Sequence Variation in an Antibody Fv against a DUF1828 Domain-Containing Protein

The target was a DUF1828 domain-containing protein from Chitinilyticum; the sequence used may be one domain of it. The binder was an antibody Fv, a paired heavy-chain and light-chain variable domain. All structures and binding outcomes described here were computed; none was measured in a laboratory. Residues were numbered sequentially along each chain.

Target sequence: MHNDIELIFSPLQQKYTENDQTVEVCIYRLPDSGWTLEVVDQYNNSTIFDGEFESDQDAFDLFLSEIREQGIESFIGLAPGVVVH

Starting design: VH: QVQLVQSGAEVKETGESLNISCKVSGNLIDILHVSWVRQMPGNGLEWMGRIHLLLLNINYRPSFQGHVTISADKSTSTAYLQWRSLKASDTAMYYCARGVAKIKKGPSFDYLNMIWGQGTMVTVSS VL: EIVMTQSPLTLPVTPGAPASISCRSSQSLLDKNGDNLLDWYLQKPGQSPQLLIYLASNRASGVPDRFSGSGSGTDFTLKISRVEAEDVGVYYCMQSVQGYDFGQGTRLEIK

Predicted starting complex, target first:
């Protein structure tokens, strides 16, 4: 019985860049859970997708679908020091 | 159930180093971010910065960058706040907190609220 | 950096009377989903801050219905319909749009 958290990271976890914006696509699980999809922007803001995925590829495919439909900017928080109109 | 347990109170002298800790326990989704918040005696709350416990990315409030070091050990889900050389002005209560995050539910979002540790009192005398 | 301005800074209240605390932000706290990323906390003497209201108007679990939050954009209000002795402490608003910024705090006192 382990008392510490042992995370399993998908090999699909990666930095993803589009339109000069970069996010970290995090795909991970515990040994007894499904996969979690989290997207972290360059300012360290997190978007966590509700629910678990049976496969890591399903998590990544959903990420790509969101990029196609809403753009990478949908995951980006405000940059420090950027003037907002 | 998420819990944040901080290390005990510290009494130090000017010039000493210090490392205080914040252990996070709970579900996987609940242990992603830890923020540090300072409260100087008789004053309000000041966010100092945060660390992502899995990626180890750090985001400092500019006024604190270079003055403290935020770090973490992801194998133990523990965040740290460190000083190389304490000043009397570092006397304060220091809270850790699991920061807010957004939960995407299809086209909509939900919200994880901040959860606070019990605080660590740091007293620095000259 | 978002400046959060609370008023009043000290609020003496007779038991059973209503109380109202204002919080103003230097920029809009609306996110892309139309949610106001503004929370209210109470810090009782000697304790960690405790959540009262999240997303401007939602009571956290276990918070009595005498607490209510309202407002949008840059102007927000916390109301206590009937102040009780256990409500003594310092009230903070907090933005979570980018990092966190707290108001100066409003110290509620029983007079």
């Amino acid at each position: 019985m382990h008392n510490d958290i042992e995370l399993i990271f998908s090999p699909l976890q990666q930095k993803y860049t589009e339109n000069d914006q970069t996010v970290e696509v995090c795909i991970y699980r515990l040994p007894d859970s499904g996969w979690t999809l989290e997207v972290v922007d360059q300012y360290n803001n997190s978007t966590i997708f509700d629910g678990e995925f049976e496969s890591d590829q399903d998590a990544f495919d959903l990420f790509l679908s969101e990029i196609r439909e809403q753009g990478i900017e949908s995951f980006i928080g405000l940059a420090p020091g950027v003037v907002v109109h | 159930q998420v819990q944040l347990v901080q290390s005990g109170a510290e009494v130090k002298e000017t010039g000493e180093s210090l490392n205080i800790s914040c252990k996070v326990s709970g579900n996987l989704i609940d242990i992603l971010h830890v923020s540090w918040v300072r409260q100087m005696p008789g004053n309000g709350l000041e966010w100092m910065g945060r660390i992502h416990l899995l990626l180890l990315n750090i985001n400092y409030r500019p006024s604190f960058q270079g003055h403290v070091t935020i770090s973490a050990d992801k194998s133990t889900s523990t965040a740290y706040l460190q000083w190389r050389s304490l000043k009397a002005s570092d006397t304060a209560m220091y809270y850790c907190a699991r920061g807010v995050a957004k939960i995407k539910k299809g086209p909509s979002f939900d919200y994880l609220n901040m959860i606070w540790g019990q605080g660590t009192m740091v007293t620095v005398s000259s | 950096e978002i400046v959060m301005t609370q008023s009043p800074l000290t609020l003496p209240v007779t038991p059973g009377a209503p109380a109202s605390i204002s919080c103003r932000s230097s920029q809009s706290l609306l996110d892309k989903n139309g949610d106001n990323l503004l929370d209210w906390y109470l810090q009782k003497p000697g304790q960690s801050p405790q959540l009262l209201i999240y997303l401007a108007s939602n009571r956290a679990s276990g918070v009595p219905d005498r607490f209510s939050g309202s407002g949008s954009g840059t102007d927000f209000t916390l109301k206590i319909s009937r102040v009780e002795a256990e409500d003594v402490g310092v009230y903070y608003c907090m933005q979570s749009v980018q990092g966190y910024d707290f108001g100066q705090g409003t110290r509620l006192e029983i007079k």

The site on the target combined strand residues (E24 to Y28, E38 to V40, N44 to F49, V83 to H85) with loops around L7 and P80 and helix residues such as E66 and E73. It therefore offered greasy patches, exposed backbone and several acidic side chains. In the starting model, heavy-chain L54 and L55 covered nonpolar strand residues, heavy-chain H33 and R50 hydrogen-bonded around N44 to S46, and heavy-chain K104 paired with target E66. Each variant below was compared with the running best, the design carrying all mutations retained so far.

1. Relative to the starting design, heavy-chain L28K/N57R/F109Y was predicted to bind far better, and it became the running best. N57 had offered only a backbone hydrogen bond to target N44. R57 kept that bond and added a salt bridge with E24, side-chain hydrogen bonds to H85 and the backbone of D41, and contact with V83. K28 gave up L28's packing against L7, Y28 and L30, while Y109 still touched the target only lightly. Arginine's charge plausibly suited E24, but the pose also shifted and the three mutations were not separated.

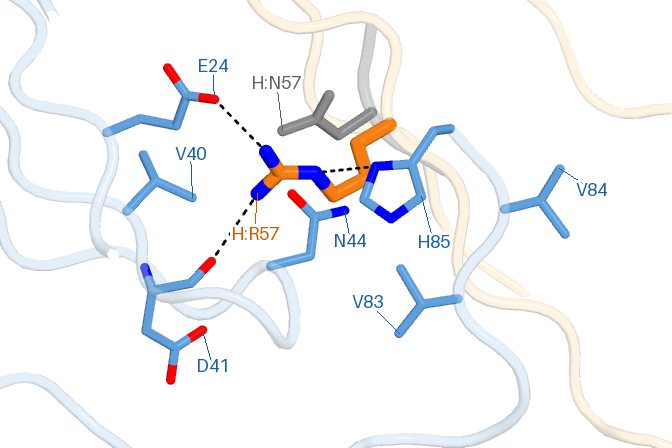
Close-up of heavy-chain N57R, with the old side chain gray, the new one orange and target residues including E24, D41, N44 and H85 blue. Dashes in these pictures mark polar contacts in a single prediction; a bond that most other predictions lack is treated as absent in the text.

2. The binder with heavy-chain L32A/L56H was a stronger predicted hit than the running best, and both mutations were carried forward. L32 had only grazed target E38; A32 made similarly light contact with E38, S46 and I48. L56 had lain near V84 and H85, whereas H56 had no steady partner. These small changes did not explain the gain.

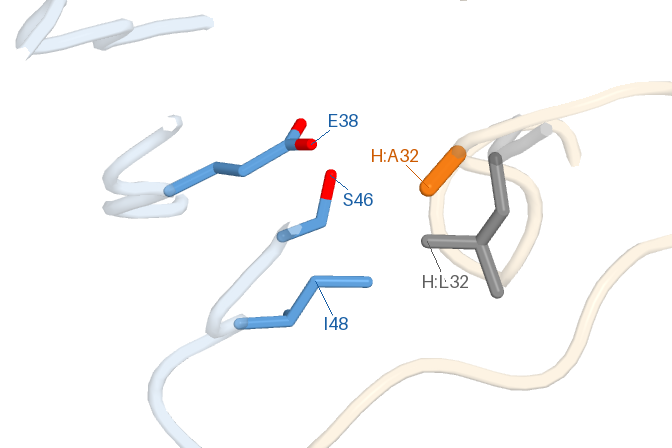
Close-up of heavy-chain L32A near target E38, S46 and I48.

3. Heavy-chain K28Y/N59Y was logged with a far worse predicted affinity, and the running best stood. N59 had hydrogen-bonded to N44 and to the backbone of Y43 while resting on P80. Y59 bonded instead to the backbone of Q42 and spread over Y43, P80, G81 and V83. Y28 left the neighborhood of D4 and I5 for L30. Heavy-chain R50 and light-chain Q98 also lost hydrogen bonds to target backbone, so the larger tyrosine at 59 may have disturbed its surroundings.

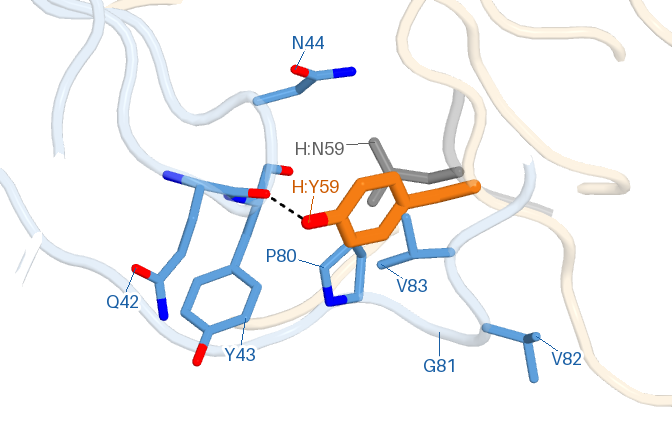
Close-up of heavy-chain N59Y near target Q42, Y43, N44 and P80.

4. With heavy-chain I29F/H33M/L112G made, recognition of the target was expected to deteriorate, and the variant was set aside. F29 exchanged contacts with L30 and T36 for I5 and L7, keeping Y28. M33 still touched N44 but lost H33's hydrogen bond to its backbone, and G112 gave up a light contact with I48. The loss of a polar group at 33 may have contributed, though the mutations were tested together.

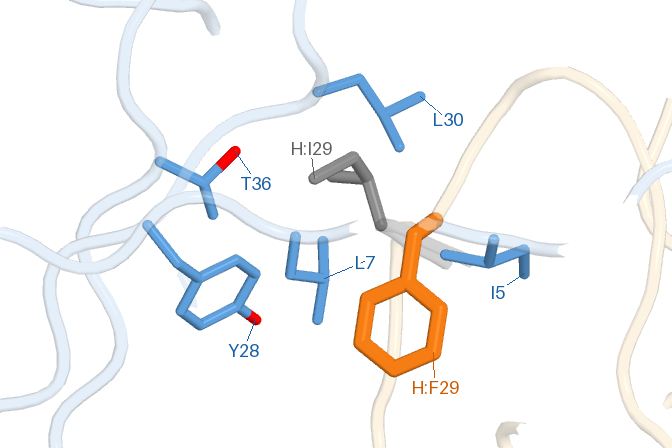
Close-up of heavy-chain I29F near target I5, L7, Y28, L30 and T36.

5. Relative to the running best, heavy-chain G26V/K105L was predicted to bind about the same, and the running best was unchanged. V26 gained firmer contact with target I5. L105 stayed against D50, as K105 had, which suggests that the lysine's charge contributed little there.

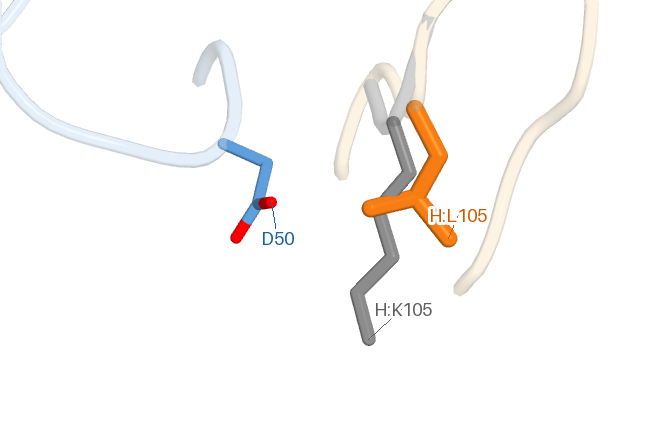
Close-up of heavy-chain K105L beside target D50.

6. The binder with heavy-chain R50I and light-chain G99Y was a weaker predicted hit than the running best and was not retained. R50 had hydrogen-bonded to N45 and to the backbone of N44; I50 merely rested on N44. Light-chain Y99 moved from a light touch on P80 to packing against Y43. Isoleucine's inability to replace arginine's polar contacts is a plausible reason, although the light-chain change was not isolated.

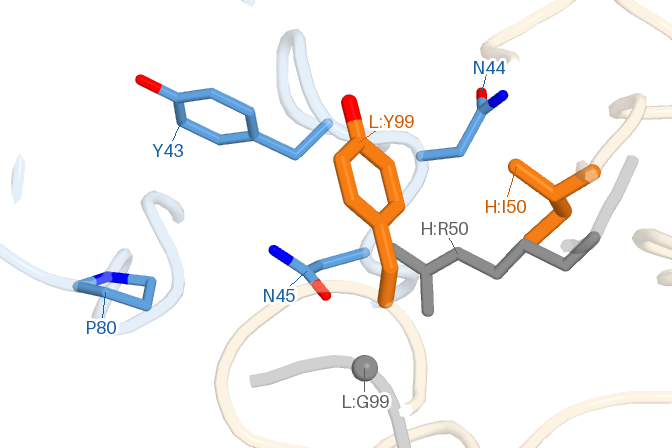
Close-up of heavy-chain R50I and light-chain G99Y near target Y43, N44, N45 and P80.

7. Heavy-chain R57L/N59V was logged with a far worse predicted affinity and was rejected. L57 kept the backbone hydrogen bond to N44 and contact with V83, but lost the salt bridge with E24 and the bond to the backbone of D41. V59 lay on P80, G81 and V83 without N59's hydrogen bonds to N44 and the backbone of Y43. Two nonpolar side chains had probably left polar target groups unsatisfied; their separate costs were unresolved.

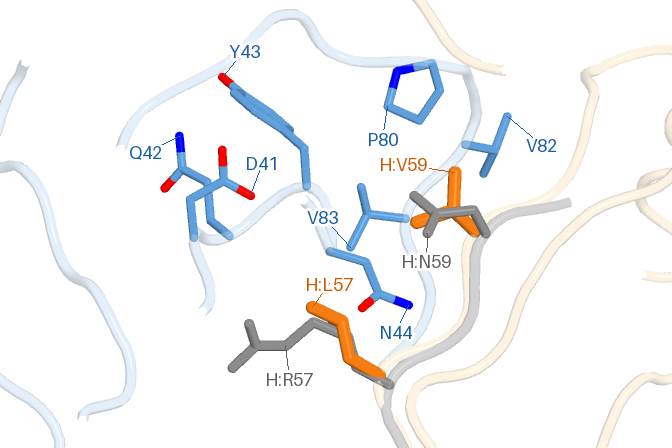
Close-up of heavy-chain R57L and N59V near target D41, Q42, Y43, N44 and P80.

8. With heavy-chain I29L/L55N made, recognition of the target was expected to continue essentially unaltered, and the running best remained in place. L29 kept Y28 and L30 but not T36. N55 gave up C26 and V40, where L55 had sat, and hydrogen-bonded to E24 and N44. Those new polar contacts may have offset the lost nonpolar ones.

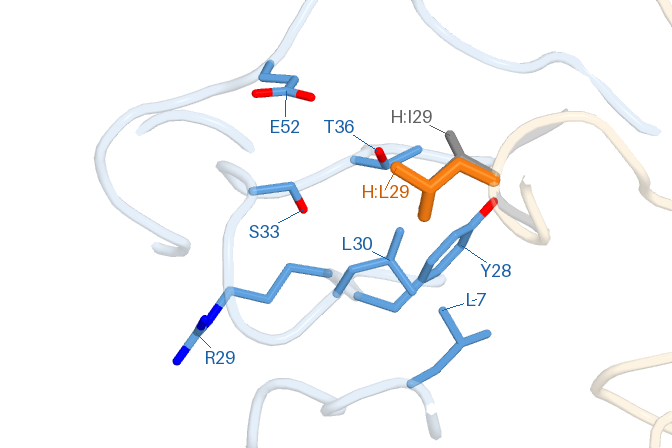
Close-up of heavy-chain I29L near target L7, Y28, L30 and T36.

9. Relative to the running best, heavy-chain L54W/A101H with light-chain V97E was predicted to bind far worse, and it was discarded. W54 kept Y28 but traded F9 for L7. H101 made only light contact with I48, and light-chain E97 reached N45 and L78. The pose shifted, and heavy-chain H33 and R50 lost hydrogen bonds to N44 and N45. Tryptophan's bulk may have forced this movement, but the other mutations could have shared in it.

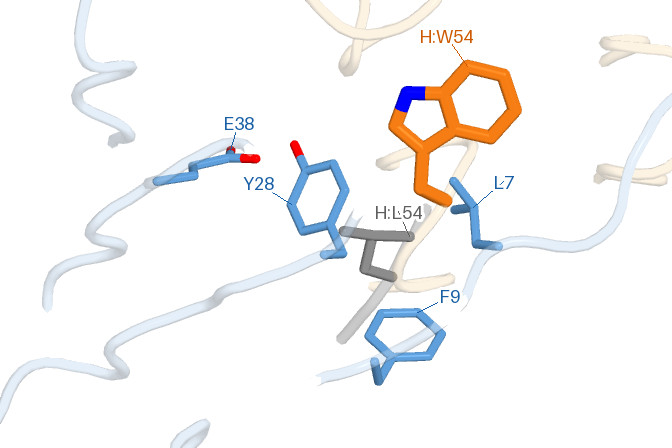
Close-up of heavy-chain L54W near target L7, F9, Y28 and E38.

10. The binder with heavy-chain A32P/L54S was a weaker predicted hit than the running best and was not carried forward. S54 held F9 but lost Y28, while P32 settled on S46. Both H33 and R50 lost hydrogen bonds to the backbone of N44. Serine, small and polar, probably served this greasy patch less well than leucine, though proline's share was unknown.

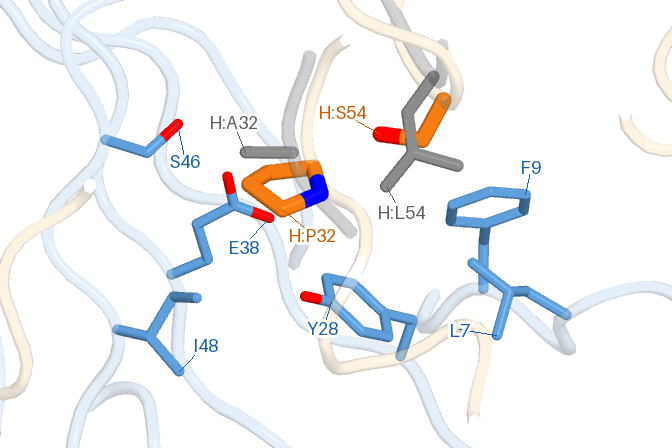
Close-up of heavy-chain L54S and A32P near target F9, Y28, S46 and I48.

11. Heavy-chain K104W with light-chain K32I was logged with its predicted affinity about maintained, and the running best was kept. W104 replaced K104's salt bridge with a hydrogen bond to E66, kept the backbone bonds to I48 and D50, and spread over T47, F49, Q70, S74 and F75. Light-chain I32 lost hydrogen bonds to the backbone of E73 and I76. The broad aromatic contact may have compensated for the lost polar ones.

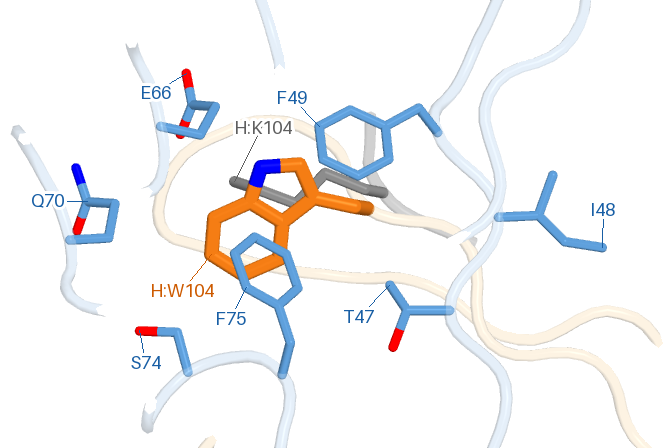
Close-up of heavy-chain K104W near target F49, E66, Q70, S74 and F75.

12. With heavy-chain I29W/H56L made, recognition of the target was expected to improve, and this variant became the running best. W29 moved from Y28, L30 and T36 onto I5, L7 and Y28. L56, like H56, had no steady target contact. Tryptophan's large aromatic surface plausibly suited the nonpolar patch, but the pair was not separated.

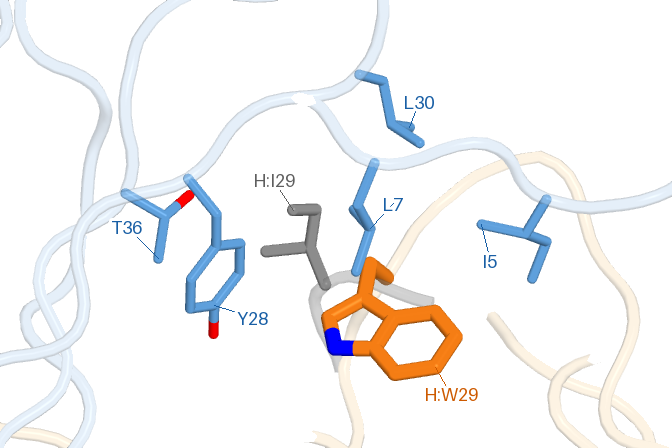
Close-up of heavy-chain I29W near target I5, L7, Y28, L30 and T36.

13. Relative to the running best, heavy-chain N59T/K105R was predicted to bind far worse, and it was rejected. T59 kept N44 and P80 but lost the hydrogen bond to the backbone of Y43. R105 left D50 for F49 and L62 and formed salt bridges with E66 and E69. The added charge pairs evidently did not rescue the variant; the missing bond at 59 may have mattered.

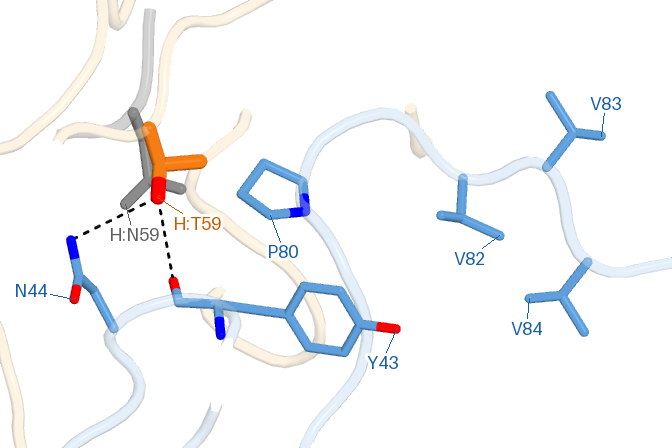
Close-up of heavy-chain N59T near target Y43, N44, P80 and V83.

14. The binder with heavy-chain K102Y/K104R was a weaker predicted hit than the running best and was set aside. Y102 kept its backbone bonds to S46 and I48 and its contact with T47. R104 likewise kept the backbone bonds to I48 and D50, contact with F49 and the salt bridge with E66. The contacts therefore did not explain the decline.

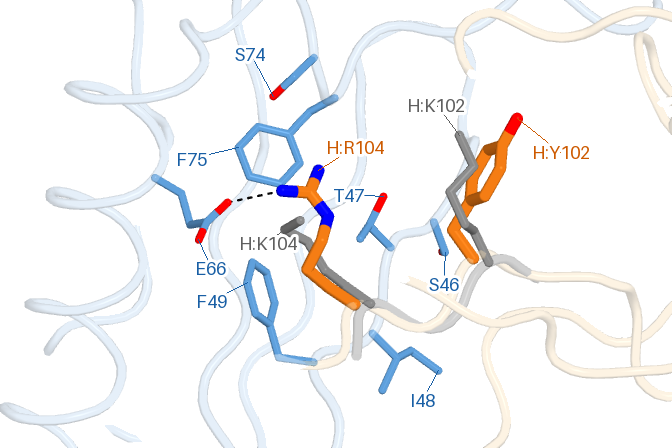
Close-up of heavy-chain K104R and K102Y near target S46, T47, I48, F49 and E66.

15. Heavy-chain W29Y/H33K was logged with a far worse predicted affinity, and the running best stood. Y29 abandoned I5, L7 and Y28 for T36 and I48. K33 kept the hydrogen bond to the backbone of N44 and added one to S46, yet bonds made by heavy-chain R50 and N59 and light-chain Q98 disappeared. Tyrosine's smaller, more polar ring may have suited the greasy patch less well, with lysine's effect unresolved.

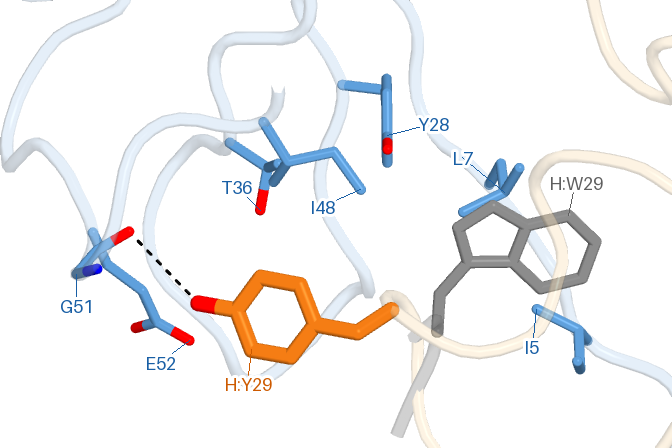
Close-up of heavy-chain W29Y near target I5, L7, Y28, T36 and I48.

The overall best was thus the variant from paragraph 12, predicted to bind far better than the starting design. It differed from the start by heavy-chain L28K, I29W, L32A, N57R and F109Y; position 56 had returned to leucine.

Final design: VH: QVQLVQSGAEVKETGESLNISCKVSGNKWDIAHVSWVRQMPGNGLEWMGRIHLLLLRINYRPSFQGHVTISADKSTSTAYLQWRSLKASDTAMYYCARGVAKIKKGPSYDYLNMIWGQGTMVTVSS VL: EIVMTQSPLTLPVTPGAPASISCRSSQSLLDKNGDNLLDWYLQKPGQSPQLLIYLASNRASGVPDRFSGSGSGTDFTLKISRVEAEDVGVYYCMQSVQGYDFGQGTRLEIK

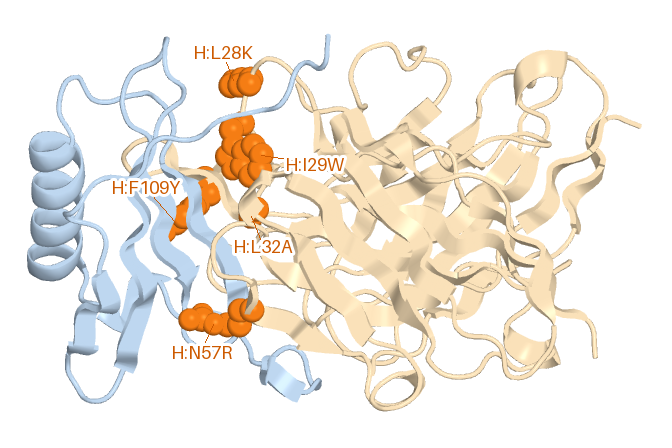
The whole final complex, with the target pale blue, the binder pale orange and the side chains that differ from the start shown as orange spheres.

Taken together, the predictions favored a binder that joined nonpolar cover to well-placed polar contacts. Near target I5, L7, F9 and Y28, they favored heavy-chain W29 and L54; tyrosine at 29, and tryptophan or serine at 54, appeared only in weaker variants. Around E24 and N44, they favored R57 for its charge and N59 for its hydrogen bonds: tyrosine, valine and threonine at 59 all accompanied large predicted losses and all lost the bond to the backbone of Y43. Polar H33 and R50 also merited keeping. Position 55 tolerated asparagine, and position 104 accepted lysine or tryptophan, both of which engaged E66. What the predictions advised against was nonpolar replacement at 50, 57 or 59, and added bulk or charge that disturbed existing contacts. Nearly every mutation was tested in company, so these preferences remain provisional.